An exposed β-strand edge poses a double chemical problem: its backbone offers hydrogen bonds that need precisely aligned partners, while the side chains on either face need covering. The target here, a lysis protein from Enterobacterales, presents such an edge to an 81-residue minibinder. All structures and shifts in binding are computed, not measured.

Target sequence: MIGLLLLSTAGASMVFDRFVMKRSKITGLRVGEHKVEKGYLRIPFFFDTKFNRLKGATIEYTLRDAQFPTTVITGGRRTLEHSRAGSNCEYLDVATSKISTNGAWIVHVKIVHGDSFYNPLYRIFPWT

Starting binder: DSYFYIIFIFPGGHVEGIASLKGDKEKLEKIFNLLSEIFSKASEEERIKIAKKLIEKAKNAKSPKEAAEEVIKELEKIKNQ

Modelled complex:
Amino acid sequence: MIGLLLLSTAGASMVFDRFVMKRSKITGLRVGEHKVEKGYLRIPFFFDTKFNRLKGATIEYTLRDAQFPTTVITGGRRTLEHSRAGSNCEYLDVATSKISTNGAWIVHVKIVHGDSFYNPLYRIFPWT
Amino acid sequence: DSYFYIIFIFPGGHVEGIASLKGDKEKLEKIFNLLSEIFSKASEEERIKIAKKLIEKAKNAKSPKEAAEEVIKELEKIKNQ
Repeated sequence: MIGLLLLSTAGASMVFDRFVMKRSKITGLRVGEHKVEKGYLRIPFFFDTKFNRLKGATIEYTLRDAQFPTTVITGGRRTLEHSRAGSNCEYLDVATSKISTNGAWIVHVKIVHGDSFYNPLYRIFPWT
Repeated sequence: DSYFYIIFIFPGGHVEGIASLKGDKEKLEKIFNLLSEIFSKASEEERIKIAKKLIEKAKNAKSPKEAAEEVIKELEKIKNQ
């Protein structure tokens, strides 16, 4: 009886934490003013958080060239190590030698919240 | 729904504009497929003209979600011309 109650309470707490507390919620994702530096395009992305993010949160970029649709560049996952509550900024850097002229690139930006040692629902449901 | 961005590149590697859009995976794929079809057939001058128009449509939209819908409408219009 007591063990089953503890498991049910823990499960409810995990659901509440993951889906109601919104500790990992990231809002206001927006692009800032880009810069072109010697051979590189740097695009800043700004976003807001209400809480310090869970450890190991990542940002993931996927770039696709509409002019050459078989060209896909995945930026991989990068840890958001210096994130804190409030405004945050992360950069996408792309070598300009890899960008077609007169083209269109679609950049899909995905921010994945970090894991929690005590709440596996963050790993199971990594995106909101 | 997620955010995605269309970056338009002009001669010399300069970025002239970035359209901010929001939508699901199906909307993203639809926009990409329409862009790819149109840009693969368009001349350099036509691509520049289309890019400027898409940036204007996205910028004037009330939200990134509406911007995605406006961009789809414009691309479908161009495809059918």

The binder's first strand pairs with target N102 to V107, flanked by its second strand and two helices. Each candidate alters the template, the best design so far. Changed residues are always the binder's.

## Candidate 1

Y5→M + E44→K replaces a first-strand tyrosine that touches target V31, F45 and V109 and hydrogen-bonds to the L29 backbone, and a second-helix glutamate bonded to target N102. The variant is thought to leave the binder about as able to bind. Both side-chain hydrogen bonds go, but M5 lies against target V31 and V107, which may compensate.

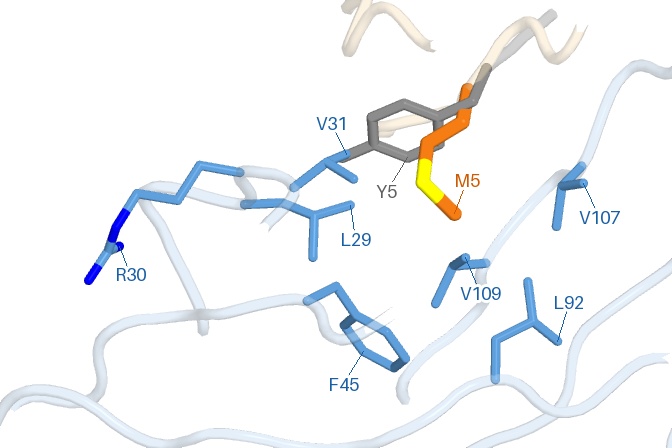
Y5→M near target V31, F45 and V107, with the old side chain gray, the new orange and target residues blue. Dashes in these pictures mark polar contacts in a single prediction; the text goes by what most predictions agree on, which may be fewer bonds.

## Candidate 2

Y5→F + L28→F alters the same tyrosine and a first-helix leucine resting on target H108. Introducing them is predicted to leave binding roughly intact. F5 keeps the ring's packing and F28 meets target I106, so the tyrosine hydroxyl seems dispensable.

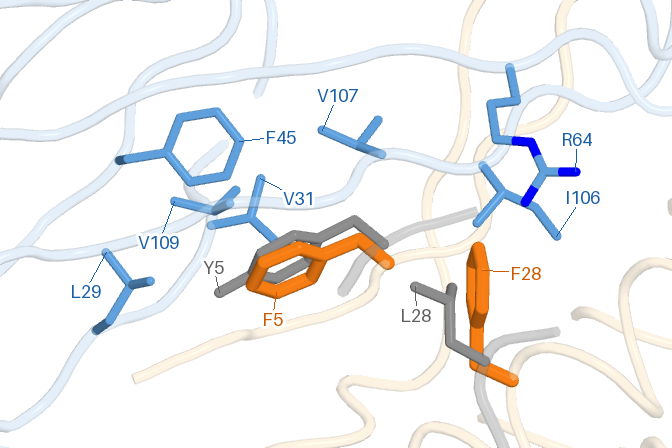
Y5→F + L28→F among target V31, F45, I106 and V109.

## Candidate 3

In the first helix, E29 forms a salt bridge with target R64, and F39 covers target G103 and A104. Under E29→I + F39→V, predicted affinity goes down. No reliable complex emerges, so the lost charge and lost ring are only possible causes.

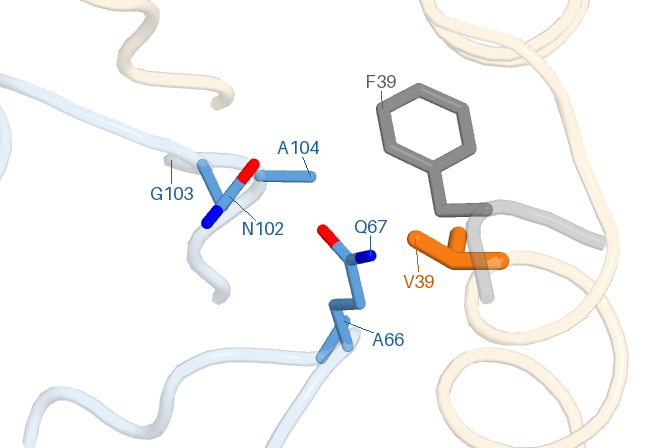
F39→V beside target G103 and A104.

## Candidate 4

Here G17→F + E44→D is examined. G17, in the second strand, has no stable target contact, while E44 hydrogen-bonds to target N102. Modelled binding is greatly enhanced, and this becomes the template. F17 reaches target V31, D44 bonds to target N102 through both backbone and side chain, and binder I7 and F8 pack more widely. New nonpolar burial probably helps, though neither change is tested alone.

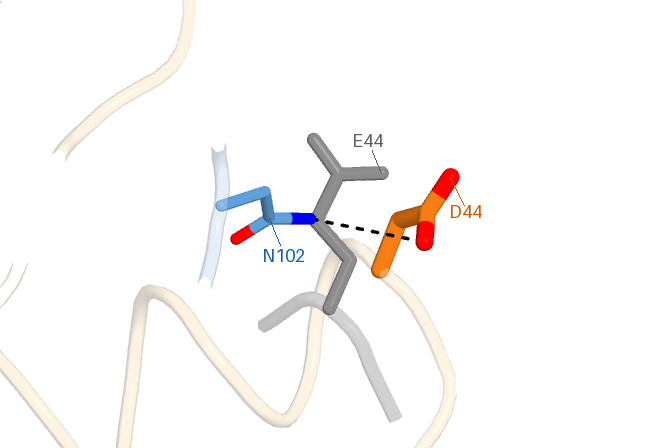
E44→D beside target N102.

## Candidate 5

F39 now touches target Q67 and A104, and second-helix R47 touches target Q67 and N102. Variant F39→M + R47→L gives a large computed loss in affinity. The binder cannot be placed with confidence; the ring, the arginine or both may help seat the helices.

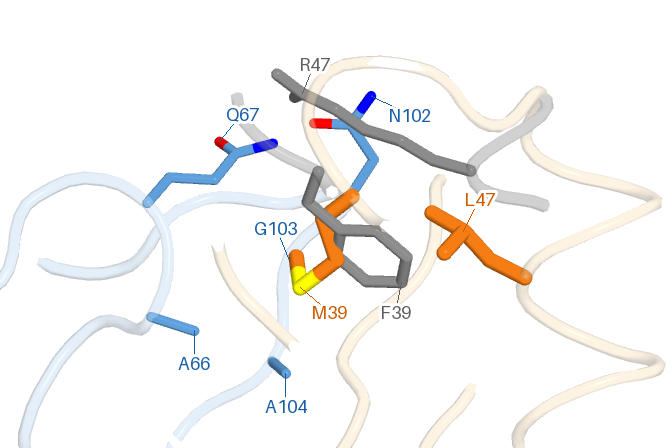
F39→M + R47→L near target Q67, N102 and A104.

## Candidate 6

S2→E + V15→A changes a first-strand serine hydrogen-bonded to target H108 and a second-strand valine against target H34 and L41. The variant is expected to bind about as well. E2 keeps the serine's contacts. A15 loses target L41 but retains its backbone bond to H34, suggesting that valine's extra bulk matters little.

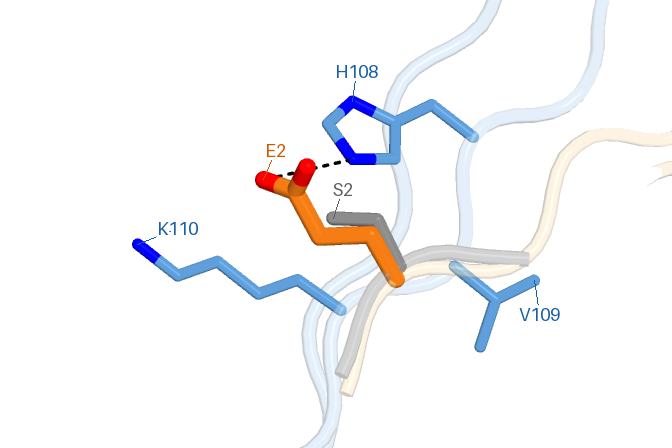
S2→E beside target H108 and K110.

## Candidate 7

I9→N + F17→Y replaces a first-strand isoleucine nestled against target I99, T101 and W105, and the ring on target V31. Introducing both is predicted to lower binding sharply. N9 trades its packing for a hydrogen bond to the target S100 backbone, and Y17 shifts to target H34. Added polarity at either nonpolar patch could be responsible.

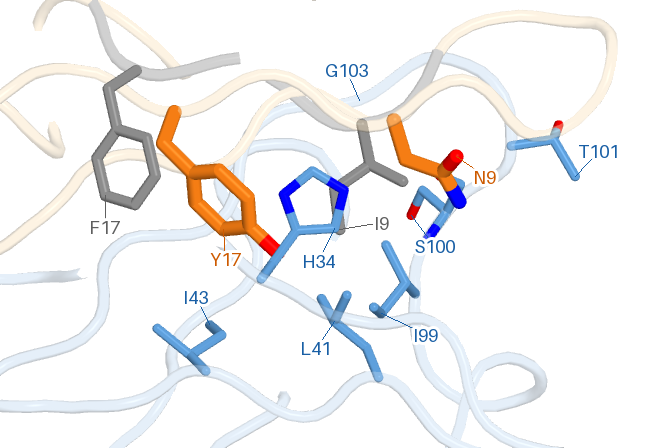
I9→N + F17→Y near target H34, I99 and S100.

## Candidate 8

S2 bonds to target H108, and second-helix I48 rests on target N102. Under S2→E + I48→Y, computed affinity goes up, and both changes enter the template. E2 keeps target H108, Y48 only grazes target N102, and binder I6 gains target I106, while binder D44 and R47 each lose some contact with N102. These contacts do not explain the gain. S2→E brought no improvement in candidate 6, which hints at Y48 without isolating it.

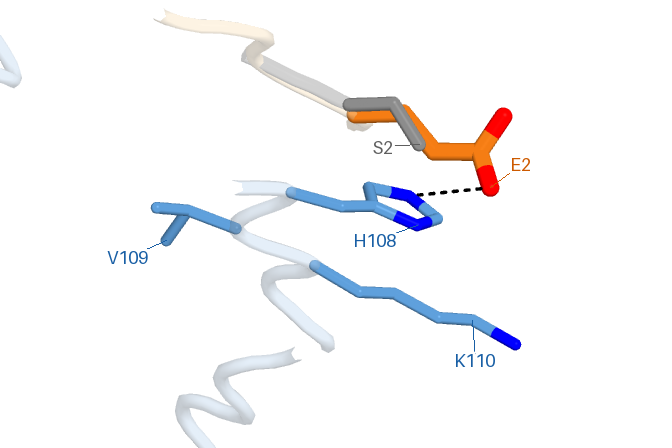
S2→E alongside target H108, V109 and K110.

## Candidate 9

Here Y5→L + L35→M is examined. Y5 lies against target F45 and V109, and first-helix L35 against target A104. Predicted binding is greatly diminished. M35 keeps its contact, while L5 exchanges target V109 for V31. Leucine may fit this patch less well than a ring or a flexible methionine.

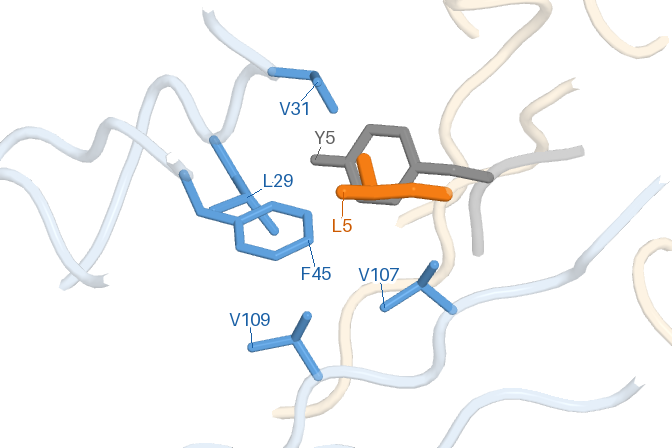
Y5→L among target V31, F45 and V109.

## Candidate 10

Variant Y5→L + F17→M removes the rings on target F45 and V109 and on target V31, respectively. The modelled result is a large loss in affinity. M17 still reaches target V31, but L5 again misses V109. The repeat casts suspicion on leucine, although it never appears alone.

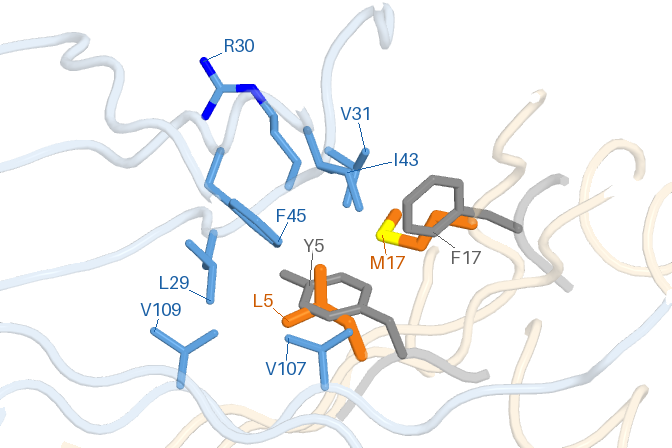
Y5→L + F17→M near target L29, V31 and F45.

## Candidate 11

I9→A + F32→E shortens the side chain on target I99 and W105 and replaces a first-helix ring spanning target R64, D65, A66, P69 and I106. The binder is thought to remain about as able to bind. A9 keeps only its backbone pairing, while E32 retains target I106 and takes over the R64 salt bridge from binder E29. Neither large side chain seems essential, though opposing effects could cancel.

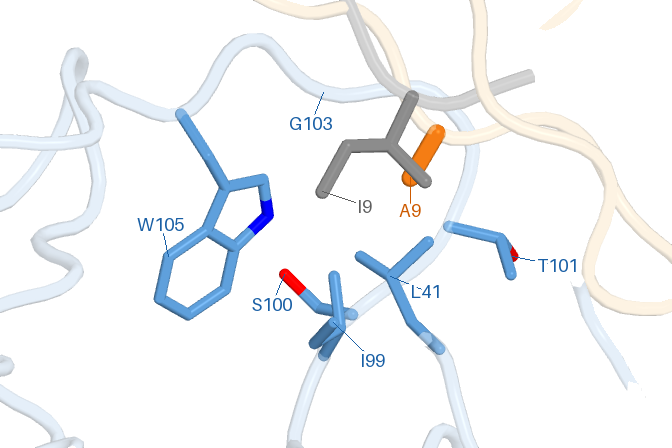
I9→A near target I99 and W105.

## Candidate 12

I9→T + Y48→T changes the isoleucine on target I99 and W105 and the tyrosine skimming target N102. Introducing them is expected to lower binding. T9 loses target W105 and bonds to the S100 and G103 backbones; T48 remains peripheral. The new bonds may not repay burying a hydroxyl, or Y48 may matter indirectly.

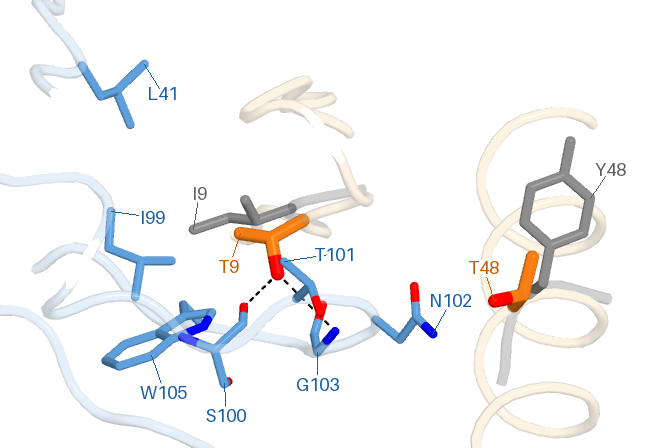
I9→T + Y48→T near target I99, S100 and N102.

## Candidate 13

At opposite ends of the first strand, D1 pairs with the target I111 backbone and bonds to H113, while F10 brushes target T101 and N102. Under D1→V + F10→Q, predicted affinity goes down. V1 pairs with target T128 instead, and Q10 stays marginal. The displaced strand end may be the cost.

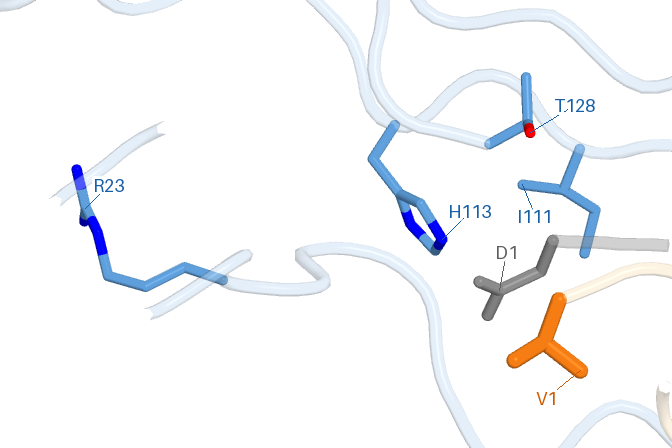
D1→V with target I111, H113 and T128.

## Candidate 14

Here I6→V + F8→L is examined, in the first strand, where I6 touches target I106 and F8 covers target G103 and A104. Computed binding is much diminished. V6 keeps its partner, L8 loses target G103, and binder D44 loses its backbone bond to target N102. Smaller side chains probably cover this low-profile surface poorly.

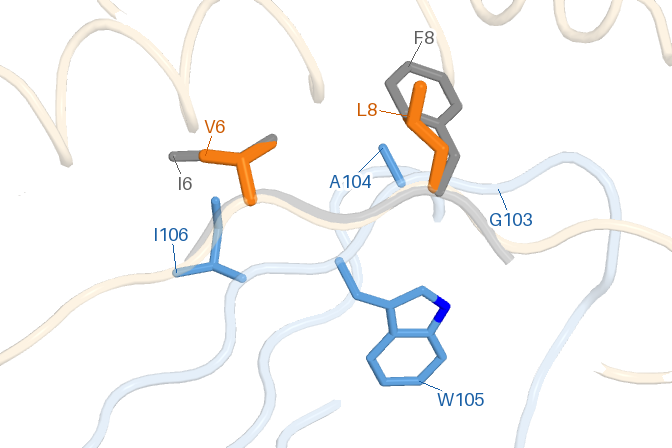
I6→V + F8→L against target G103, A104 and I106.

## Candidate 15

Variant Y5→K + E29→D alters the ring on target F45 and V109 and the salt bridge to target R64. The prediction is a large loss in affinity. K5 leaves those partners for target V31, and D29 makes no lasting contact. A charge in a nonpolar patch and an acid too short to reach could both contribute.

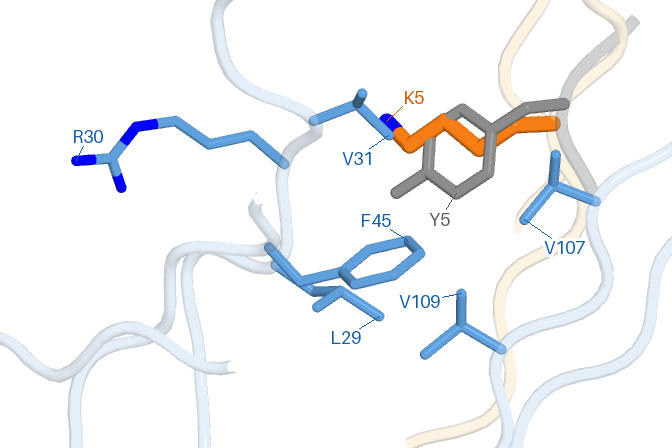
Y5→K among target V31, F45 and V109.

## Candidate 16

I9→L + G13→K changes the isoleucine on target I99 and W105 and a second-strand glycine just within reach of target H34, V36 and L41. The variant is expected to be far less able to bind. L9 keeps the same partners and K13 finds no steady one, yet binder E2, I6 and I7 lose contacts. Either altered branching or the loss of a flexible glycine may shift the strand.

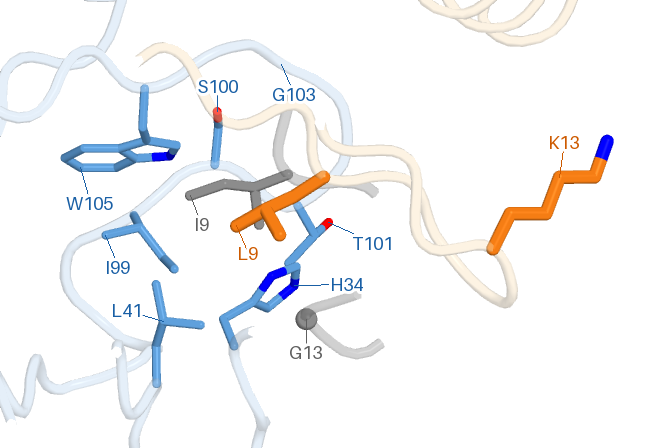
I9→L + G13→K near target H34, L41, I99 and W105.

## Candidate 17

Y3→Q + F8→M replaces first-strand rings lying on target L29 and I111 and on target G103 and A104. Introducing both is predicted to lower binding steeply. The modelled complex is too uncertain to read, but the result echoes the earlier replacement of F8.

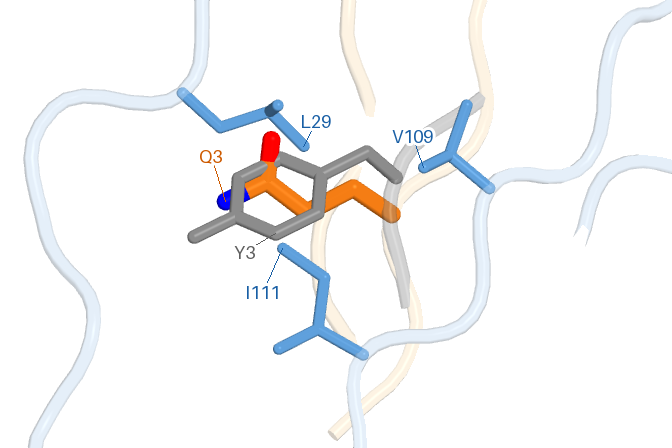
Y3→Q near target L29, V109 and I111.

## What the target wants

The best design is candidate 8, carrying S2→E + G17→F + E44→D + I48→Y. It is predicted to bind far better than the start, with a confidently modelled interface.

Final binder: DEYFYIIFIFPGGHVEFIASLKGDKEKLEKIFNLLSEIFSKASDEERYKIAKKLIEKAKNAKSPKEAAEEVIKELEKIKNQ

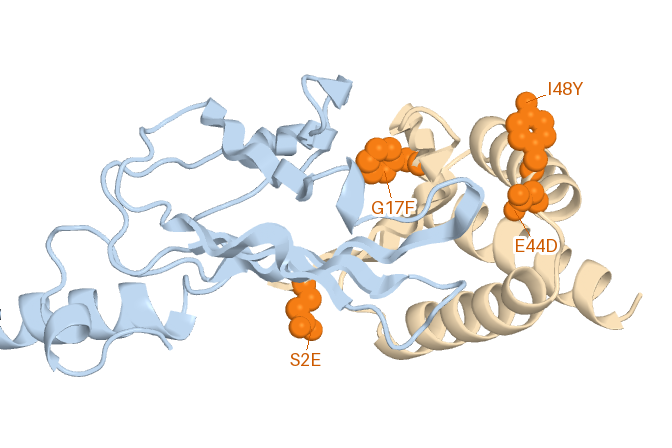
The final complex, target pale blue and binder pale orange, with side chains that differ from the start as orange spheres.

The predictions favor a binder strand paired along target N102 to I111, with aromatic rings at positions 3, 5 and 8. Phenylalanine and methionine are tolerated at position 5 in the starting design. They also favor F17 over target V31, F39 over target G103 and A104, D44 and R47 by target N102, and an acid that reaches target R64. E2 and Y48 are favored together, and positions 9 and 15 can accept alanine.

The predictions disfavor variants with leucine or lysine at binder position 5, a nonaromatic residue at 8 or 39, asparagine, threonine or leucine at 9, or lysine at 13. Because every candidate pairs two changes, each single-position preference remains an inference.